The target is the BRCT domain of the Arabidopsis thaliana BRCT domain-containing protein At4g02110.

Target sequence: FQDQEHEPKFFIVSGPRSQRNEYQQIIRRLKGKCCRDSHQWSYQATHFIAPEIRRTEKFFAAAASGSWILKTDYVADSKEAGKLLQEEPYEW

Starting minibinder sequence: SNNMTPYEILKAVADAIMGSPTAPYRFLRVLSLFEAQEEAKGRPSSDDREFLAAVYQVKARIRARLAQ

Predicted complex (target, then binder):
């Protein structure tokens, strides 16, 4: 059981570059942290945002670290709500 | 090359997350999504068939570990 007030949320965003950039800006405005367009996985990552499930190194690294693996709607809906939402409804 | 096989990759992920109370169930969900996608292919490549076989094997491995 996570303590939400003290748990940092570190996001990796997958997908086309323009979409990644847009979602990263939204996440930062909502006090989340993002990986810069790095090819390397960060072991601190807690959330992986993807428009589809693909057989990629980033995806498997996210899975190996136990990250939330979420649909992109998580970011769009969090923007509309003005806060980072609960993850479970957005799981793939 | 020195690259891991699909089975080795999926097994490494599975083994890394077995200490988490929720990640094994989340990974099983993802593996099931992959399984459905691969089984829907009309003309799978040999690489696709190898991946699907790895998915079956690793799902079975995770379920066995969870039953302990």
């Amino acid at each position: 059981f996570q303590d939400q007030e003290h748990e940092p949320k570190f996001f990796i965003v997958s997908g086309p570059r323009s979409q990644r950039n847009e979602y990263q800006q939204i996440i930062r405005r909502l006090k989340g942290k993002c990986c810069r367009d790095s090819h390397q996985w960060s072991y601190q990552a807690t959330h992986f945002i993807a428009p589809e499930i693909r057989r990629t190194e980033k995806f498997f690294a996210a899975a190996a670290s136990g990250s939330w693996i979420l649909k992109t709607d998580y970011v769009a809906d969090s923007k509309e709500a003005g806060k980072l939402l609960q993850e479970e409804p957005y799981e793939w | 090359s020195n690259n891991m096989t699909p089975y080795e990759i999926l097994k490494a992920v599975a083994d890394a997350i077995m200490g988490s109370p929720t990640a094994p169930y989340r990974f099983l969900r993802v593996l099931s999504l992959f399984e459905a996608q691969e089984e829907a292919k009309g003309r799978p490549s040999s690489d696709d068939r190898e991946f699907l076989a790895a998915v079956y094997q690793v799902k079975a491995r995770i379920r066995a570990r969870l039953a302990q």

Every structure and binding outcome here comes from computed predictions, not from measurement.

## Round 1: F27W

How should F27W rank against the starting design in binding the target? Below it, by prediction. F27, on the binder's second helix, rests against target A63. Tryptophan puts a larger ring system there, and the variant has no reliably modelled binding position. The extra bulk may fit poorly among these particular neighbours. The starting design is kept.

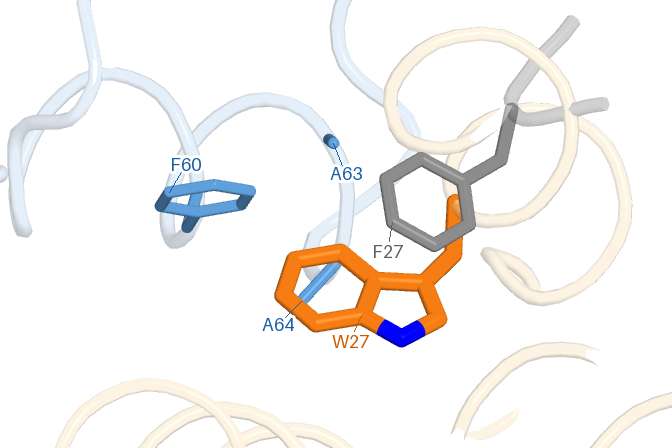
F27W with target F60, A63 and A64, showing the old side chain in gray, the new one in orange and target residues in blue. In every panel, a dashed line is a polar contact in that particular model; the text follows the consensus of the predictions, so the two can differ.

## Round 2: F34Y

Does F34Y gain or lose affinity? It is predicted to lose a great deal. F34, on binder helix 2, nestles among target I53, R54, R55 and F59. Tyrosine adds only a hydroxyl, yet no convincing complex emerges. That polar group probably meets crowding or is buried without a hydrogen-bond partner. F34 stays.

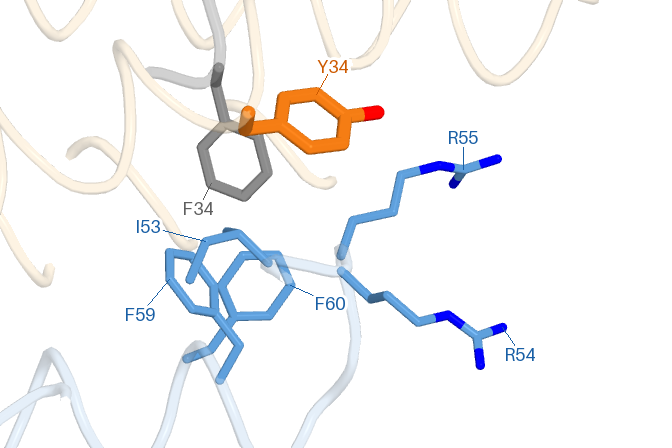
F34Y with target I53, R54, R55, F59 and F60.

## Round 3: D48L

A colleague thinks D48L binds more poorly than the starting design; do the predictions agree? Yes, by a wide margin. D48, on binder helix 3, forms a salt bridge with R55 in a target loop. Leucine has no charge to offer the arginine, and the variant cannot be placed with confidence. Losing the charge pair is the likely cause, and D48 stays.

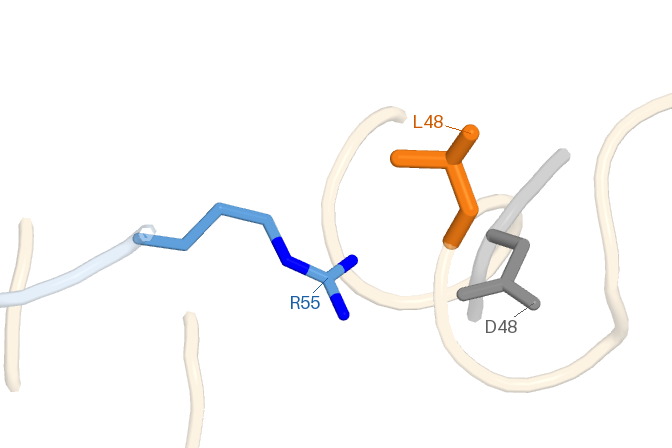
D48L with target R55.

## Round 4: L33P

Does L33P lose affinity? Yes, predicted affinity falls. Proline still touches target W92, as leucine does, but binder R29 loses its packing on W92 and its hydrogen bond to that residue's backbone. A new salt bridge from R29 to target E91 and a contact between binder V30 and target I69 apparently do not compensate. Proline lacks a backbone hydrogen-bond donor and may distort helix 2. L33 stays.

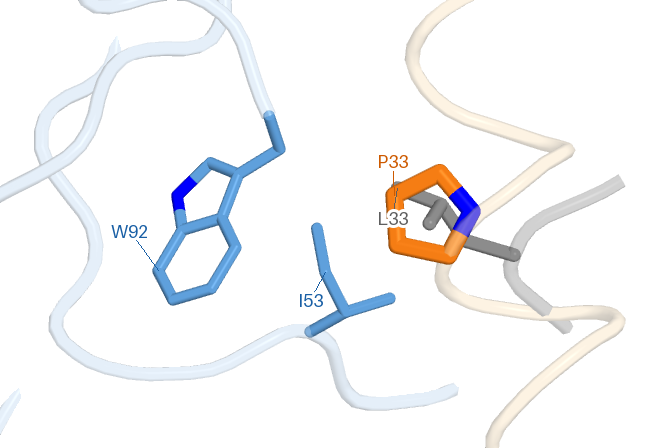
L33P with target I53 and W92.

## Round 5: V30I

Is V30I likely to gain or lose affinity? It is predicted to gain. Both valine and isoleucine reach from binder helix 2 to F59 on a target helix. The partner is unchanged, so the benefit plausibly comes from the extra carbon filling space beside the aromatic ring. V30I becomes the best design so far.

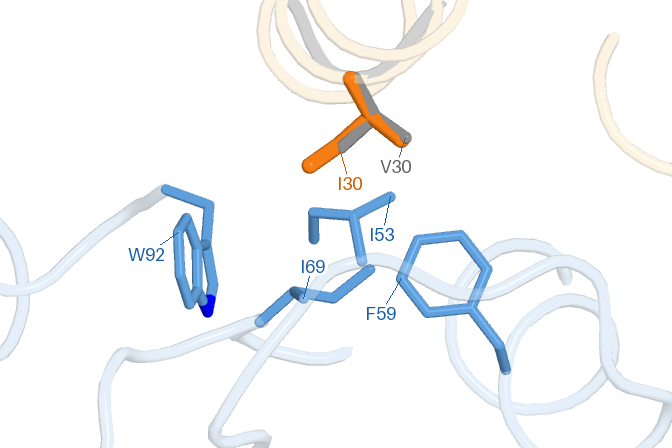
V30I with target I53, F59, I69 and W92.

## Round 6: R26E

Where does R26E rank against the best design so far? Far below it in predicted binding. R26, on binder helix 2, hydrogen-bonds to the target backbone at G66 and S67, lies against W68 and E91, and forms a salt bridge with E91. The glutamate variant yields no dependable bound structure. Its side chain cannot donate those hydrogen bonds and probably repels E91. R26 stays.

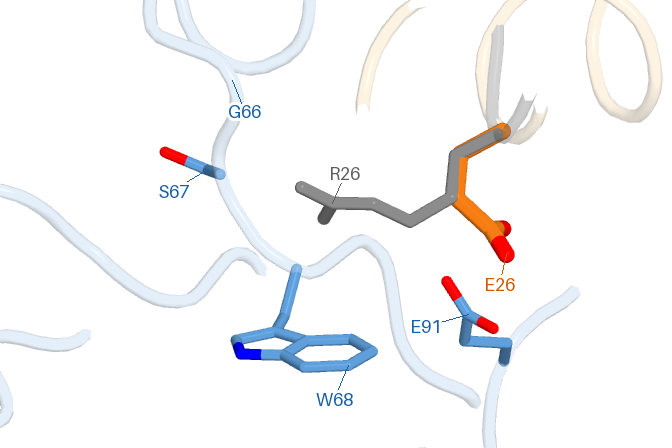
R26E laid onto the earlier design's pose, with target G66, S67, W68 and E91.

## Round 7: I30G/K41Y

Does affinity rise or fall with I30G/K41Y? It is predicted to fall sharply. Glycine removes the binder side chain that meets target F59 and may loosen helix 2. Tyrosine replaces a binder loop lysine whose positive charge sits near target R55. How the variant would sit on the target is uncertain. Lost packing is a plausible cause, but neither substitution is tested alone, and both are dropped.

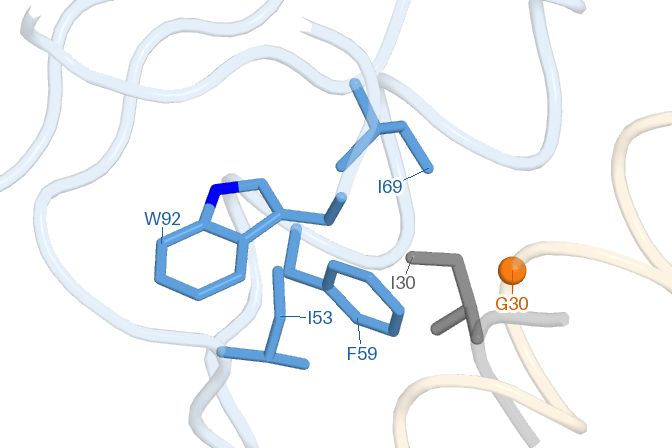
I30G with target I53, F59, I69 and W92.

## Round 8: I9W

Is I9W a weaker binder than the best design so far, as a colleague supposes? Yes, it is predicted to be much weaker. I9, on binder helix 1, leans on target F60, whereas tryptophan lies against target E57 instead. The large ring seems unable to use the same space, trading a hydrophobic partner for a charged one. I9 stays.

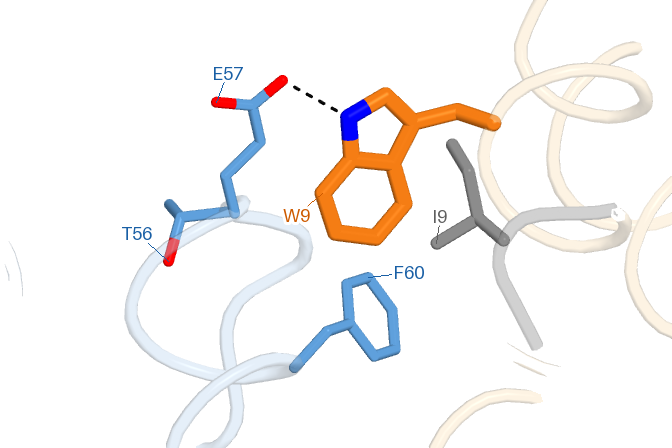
I9W with target T56, E57 and F60.

## Round 9: I9T/F27W

Does I9T/F27W cost affinity? Yes, the computed loss is large. Binder T9 still meets target F60, and W27 extends the old contact with target A63 to F60 and A64. Binder R26 gains contact with target I69, and binder Q37 hydrogen-bonds to the backbone of target I53. On binder helix 1, however, V13 loses target A63 and A64, and I17 loses A64. That helix may be less well seated, though this round alone cannot assign the blame. The pair is dropped.

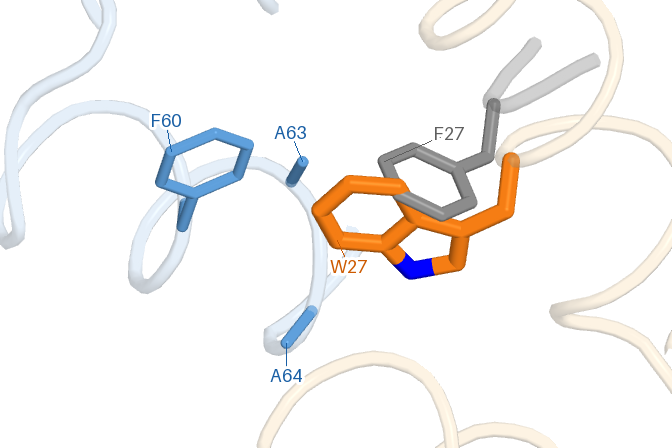
F27W with target F60, A63 and A64.

## Round 10: R26L

Should we expect R26L to gain or lose affinity? A heavy loss is predicted. Leucine still touches target E91, but the salt bridge, the hydrogen bonds to the G66 and S67 backbone and the W68 contact all disappear. Binder F27 also parts from target A63. Together with R26E, this suggests that the site depends on arginine's reach, charge and hydrogen bonding. R26 stays.

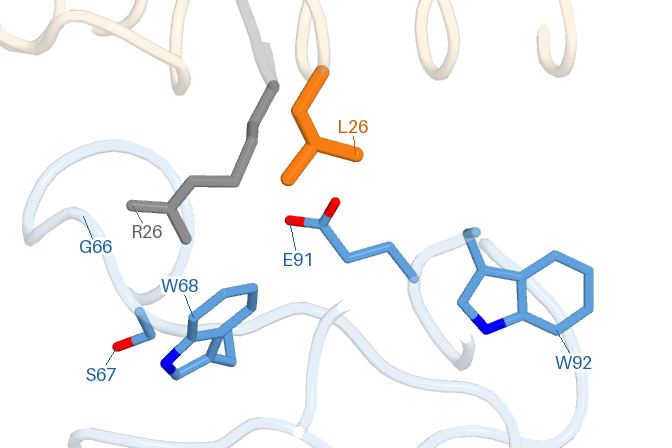
R26L with target G66, S67, W68, E91 and W92.

## Round 11: I9V

How does I9V rank against the best design so far? About level in predicted binding. Valine keeps the contact with target F60, although binder R26 loses its hydrogen bond to the backbone of target G66. A slightly smaller branched hydrophobic residue appears sufficient here. With no clear gain, I9 is retained.

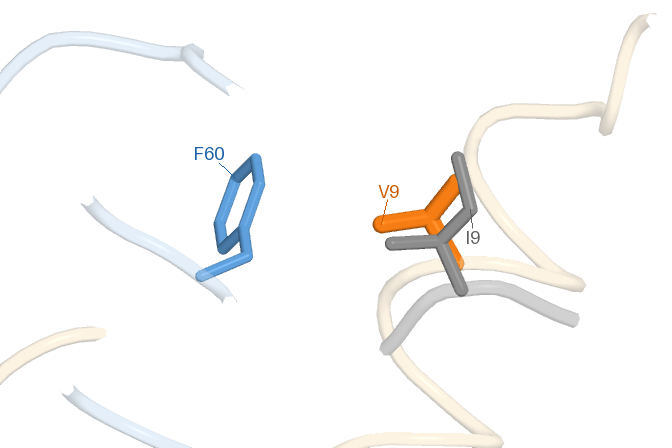
I9V with target F60.

## Round 12: F27W

Does F27W gain or lose affinity in the design carrying I30? It is predicted to gain. Where phenylalanine touches target A63, tryptophan covers both A63 and F60, and binder A16 now meets target A64. The broader hydrophobic contact probably helps, and V30I/F27W becomes the best design so far.

The same substitution ranks worse in round 1, beside V30, so its effect depends on the residue a helical turn away. Round 9 differs from this design only by I9T, which implicates the polar threonine in that predicted loss.

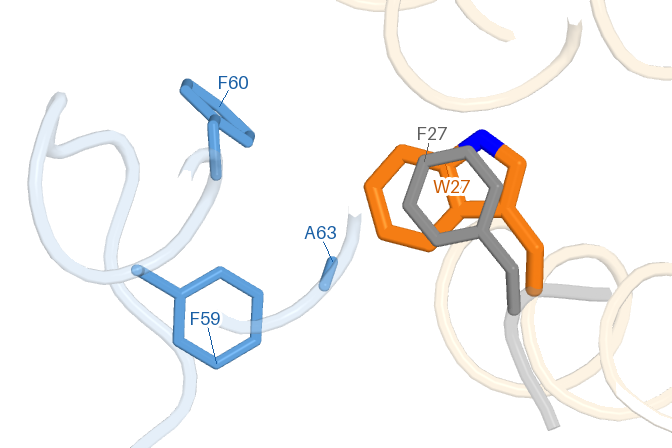
F27W with target F59, F60 and A63.

## Round 13: A23L

A colleague expects A23L to bind more poorly than the best design so far; is that borne out? Yes, modelled binding is far weaker. A23, on binder helix 2, has no lasting contact with the target, while leucine reaches target G66. Binder R29 gains a hydrogen bond to the backbone of target E91 and binder F51 meets target F60, but binder V13 loses target A63. These changes do not readily explain so large a drop. The variant is set aside.

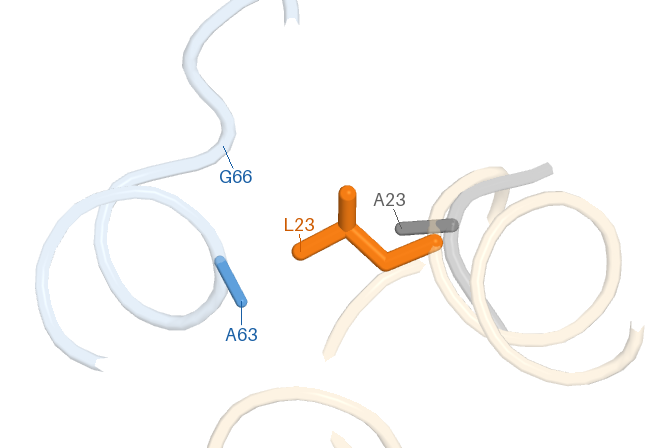
A23L with target A63 and G66.

## Round 14: S46A

Is affinity lost with S46A? No, it is predicted to hold. Neither serine nor alanine at this position on binder helix 3 makes a consistent target contact, so the hydroxyl seems dispensable. The substitution is not carried forward.

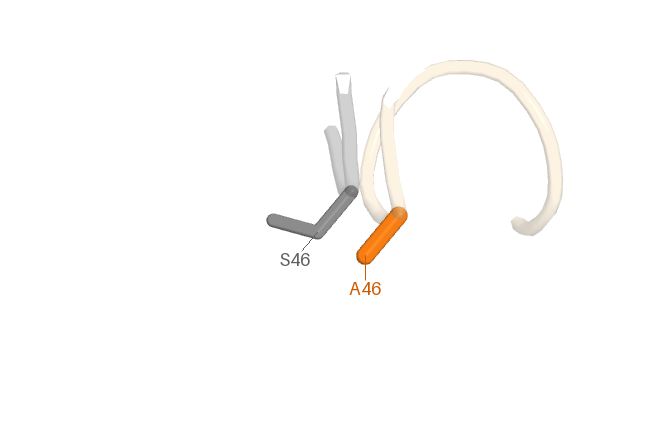
S46A, with no target residue close enough to be drawn.

## Round 15: D47G

Is a gain or a loss more likely for D47G? Probably neither, as computed affinity is about the same. Aspartate and glycine both only graze target R55 from binder helix 3, and binder R29 gains a hydrogen bond to the backbone of target E91. Unlike its neighbour D48, D47 forms no salt bridge with R55, which may explain the tolerance. The best design so far is unchanged.

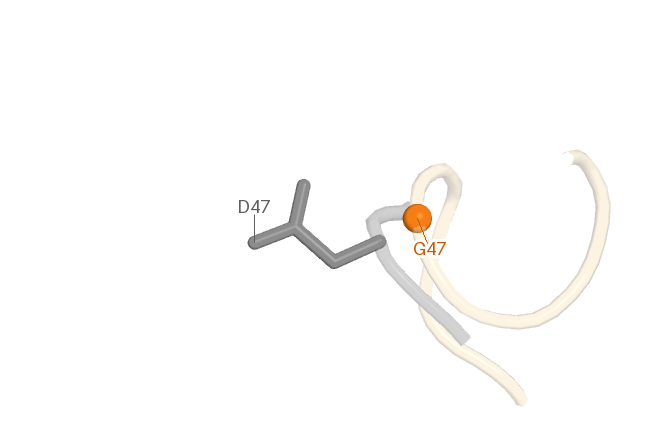
D47G, with no target residue near enough to be shown.

## Round 16: F51E

Where should F51E stand relative to the best design so far? Far below it, by prediction. F51, on binder helix 3, lies against target R55, and with glutamate there is no trustworthy bound arrangement. Although an acid could attract arginine, the ring's broad surface seems to matter more here, perhaps also for the binder's own fold. F51 stays.

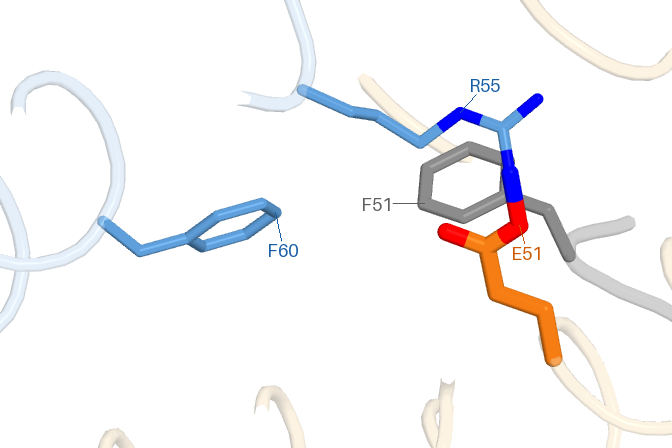
F51E with target R55 and F60.

## Round 17: W27V

Does W27V raise or lower affinity? It lowers predicted affinity greatly. Binder W27 spans target F60 and A63, while the valine variant finds no well-defined position on the target. The short side chain probably leaves a hollow where the rings were. W27 stays.

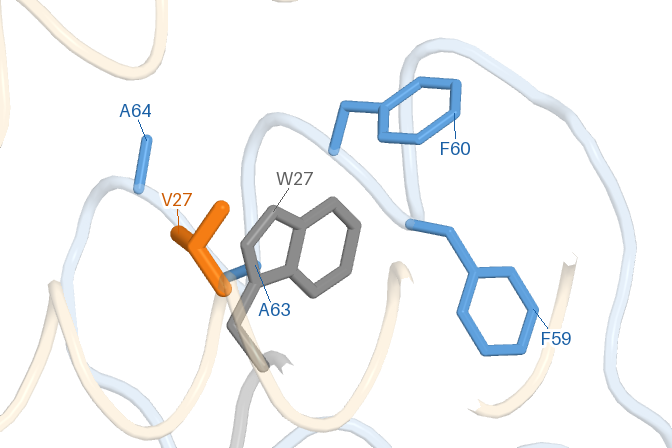
W27V with target F59, F60, A63 and A64.

## Round 18: A23L/R61E

Does A23L/R61E bind more poorly than the best design so far, as a colleague suspects? No, it is predicted to bind more strongly. Binder L23 again reaches target G66, where alanine has no stable contact, and binder R26 regains packing against target W68. Position 61, on binder helix 3, has no regular target partner as either arginine or glutamate.

Only R61E separates this variant from round 13, so it accounts for the turnaround when L23 is present. The contacts do not show why; a change in overall charge or in interactions within the binder is possible. Both substitutions are carried forward.

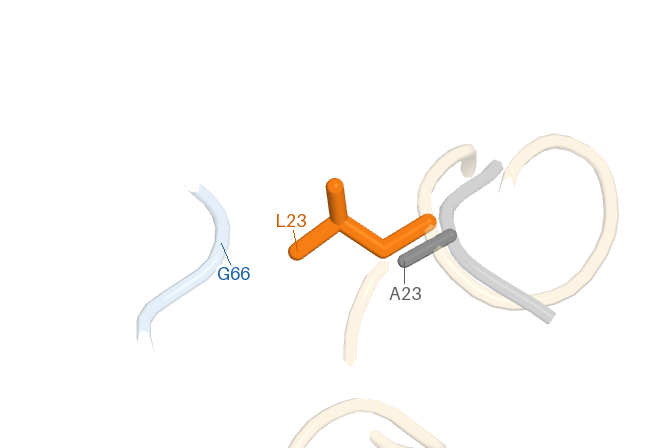
A23L with target G66.

## Round 19: F34A

Does F34A lose affinity? Yes, the predicted loss is large. Binder F34 fits among target I53, R54, R55, F59 and F60, whereas alanine merely brushes I53. Removing the ring probably leaves this pocket unfilled. Since tyrosine also fares badly, both size and nonpolar character appear to matter. F34 stays.

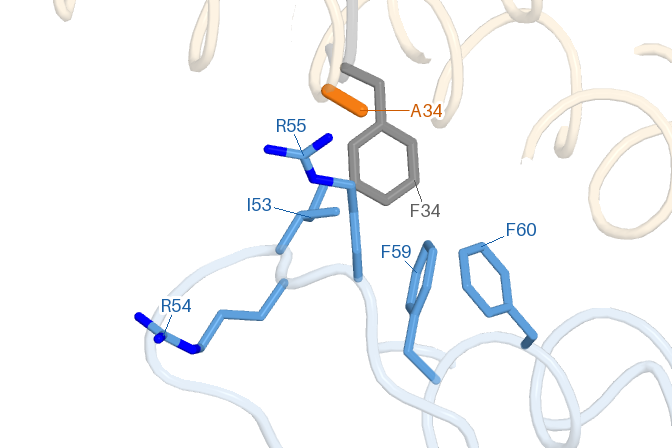
F34A with target I53, R54, R55, F59 and F60.

## What the predictions favor

The best design overall carries A23L/F27W/V30I/R61E. Its predicted binding is far better than that of the starting design, and its interface is modelled with confidence.

Final sequence: SNNMTPYEILKAVADAIMGSPTLPYRWLRILSLFEAQEEAKGRPSSDDREFLAAVYQVKAEIRARLAQ

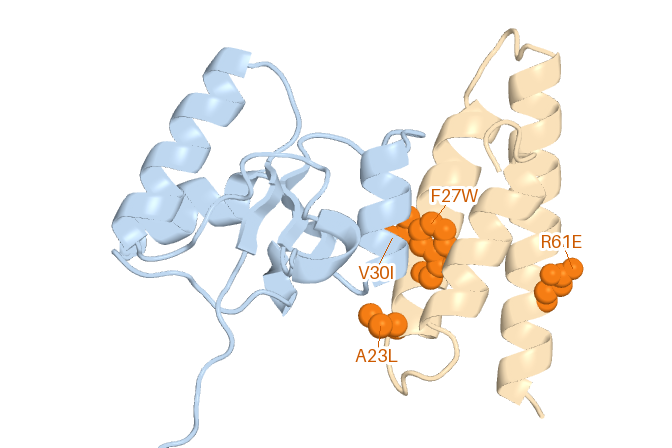
The whole final complex, with the target in pale blue, the binder in pale orange and side chains that differ from the start as orange spheres.

The predictions favor close hydrophobic packing over the target helix bearing F59, F60, A63 and A64. On binder helix 2, that means phenylalanine at 34, isoleucine at 30 and, alongside I30, tryptophan at 27. On helix 1, position 9 suits isoleucine or valine. Binder L10, V13, A16 and I17 complete the patch, though no alternatives to them are tested.

The target's loops call for more specific partners. Arginine is favored at binder position 26, where it pairs with target E91 and lies against W68. Target R55 is best served by aspartate at binder position 48 and an aromatic ring at 51, with binder E38 adding a salt bridge. Binder R29 and L33 hold target W92.

The predictions disfavor shrinking the side chains at binder positions 27 and 34, adding a hydroxyl at 34, placing bulky or polar residues at 9, introducing proline at 33, and removing the charges at 26 and 48 or the ring at 51. Positions 46 and 47 tolerate the smaller residues tried. Some choices need to be judged together: W27 is favored with I30 but not V30, and L23 with E61 but not R61.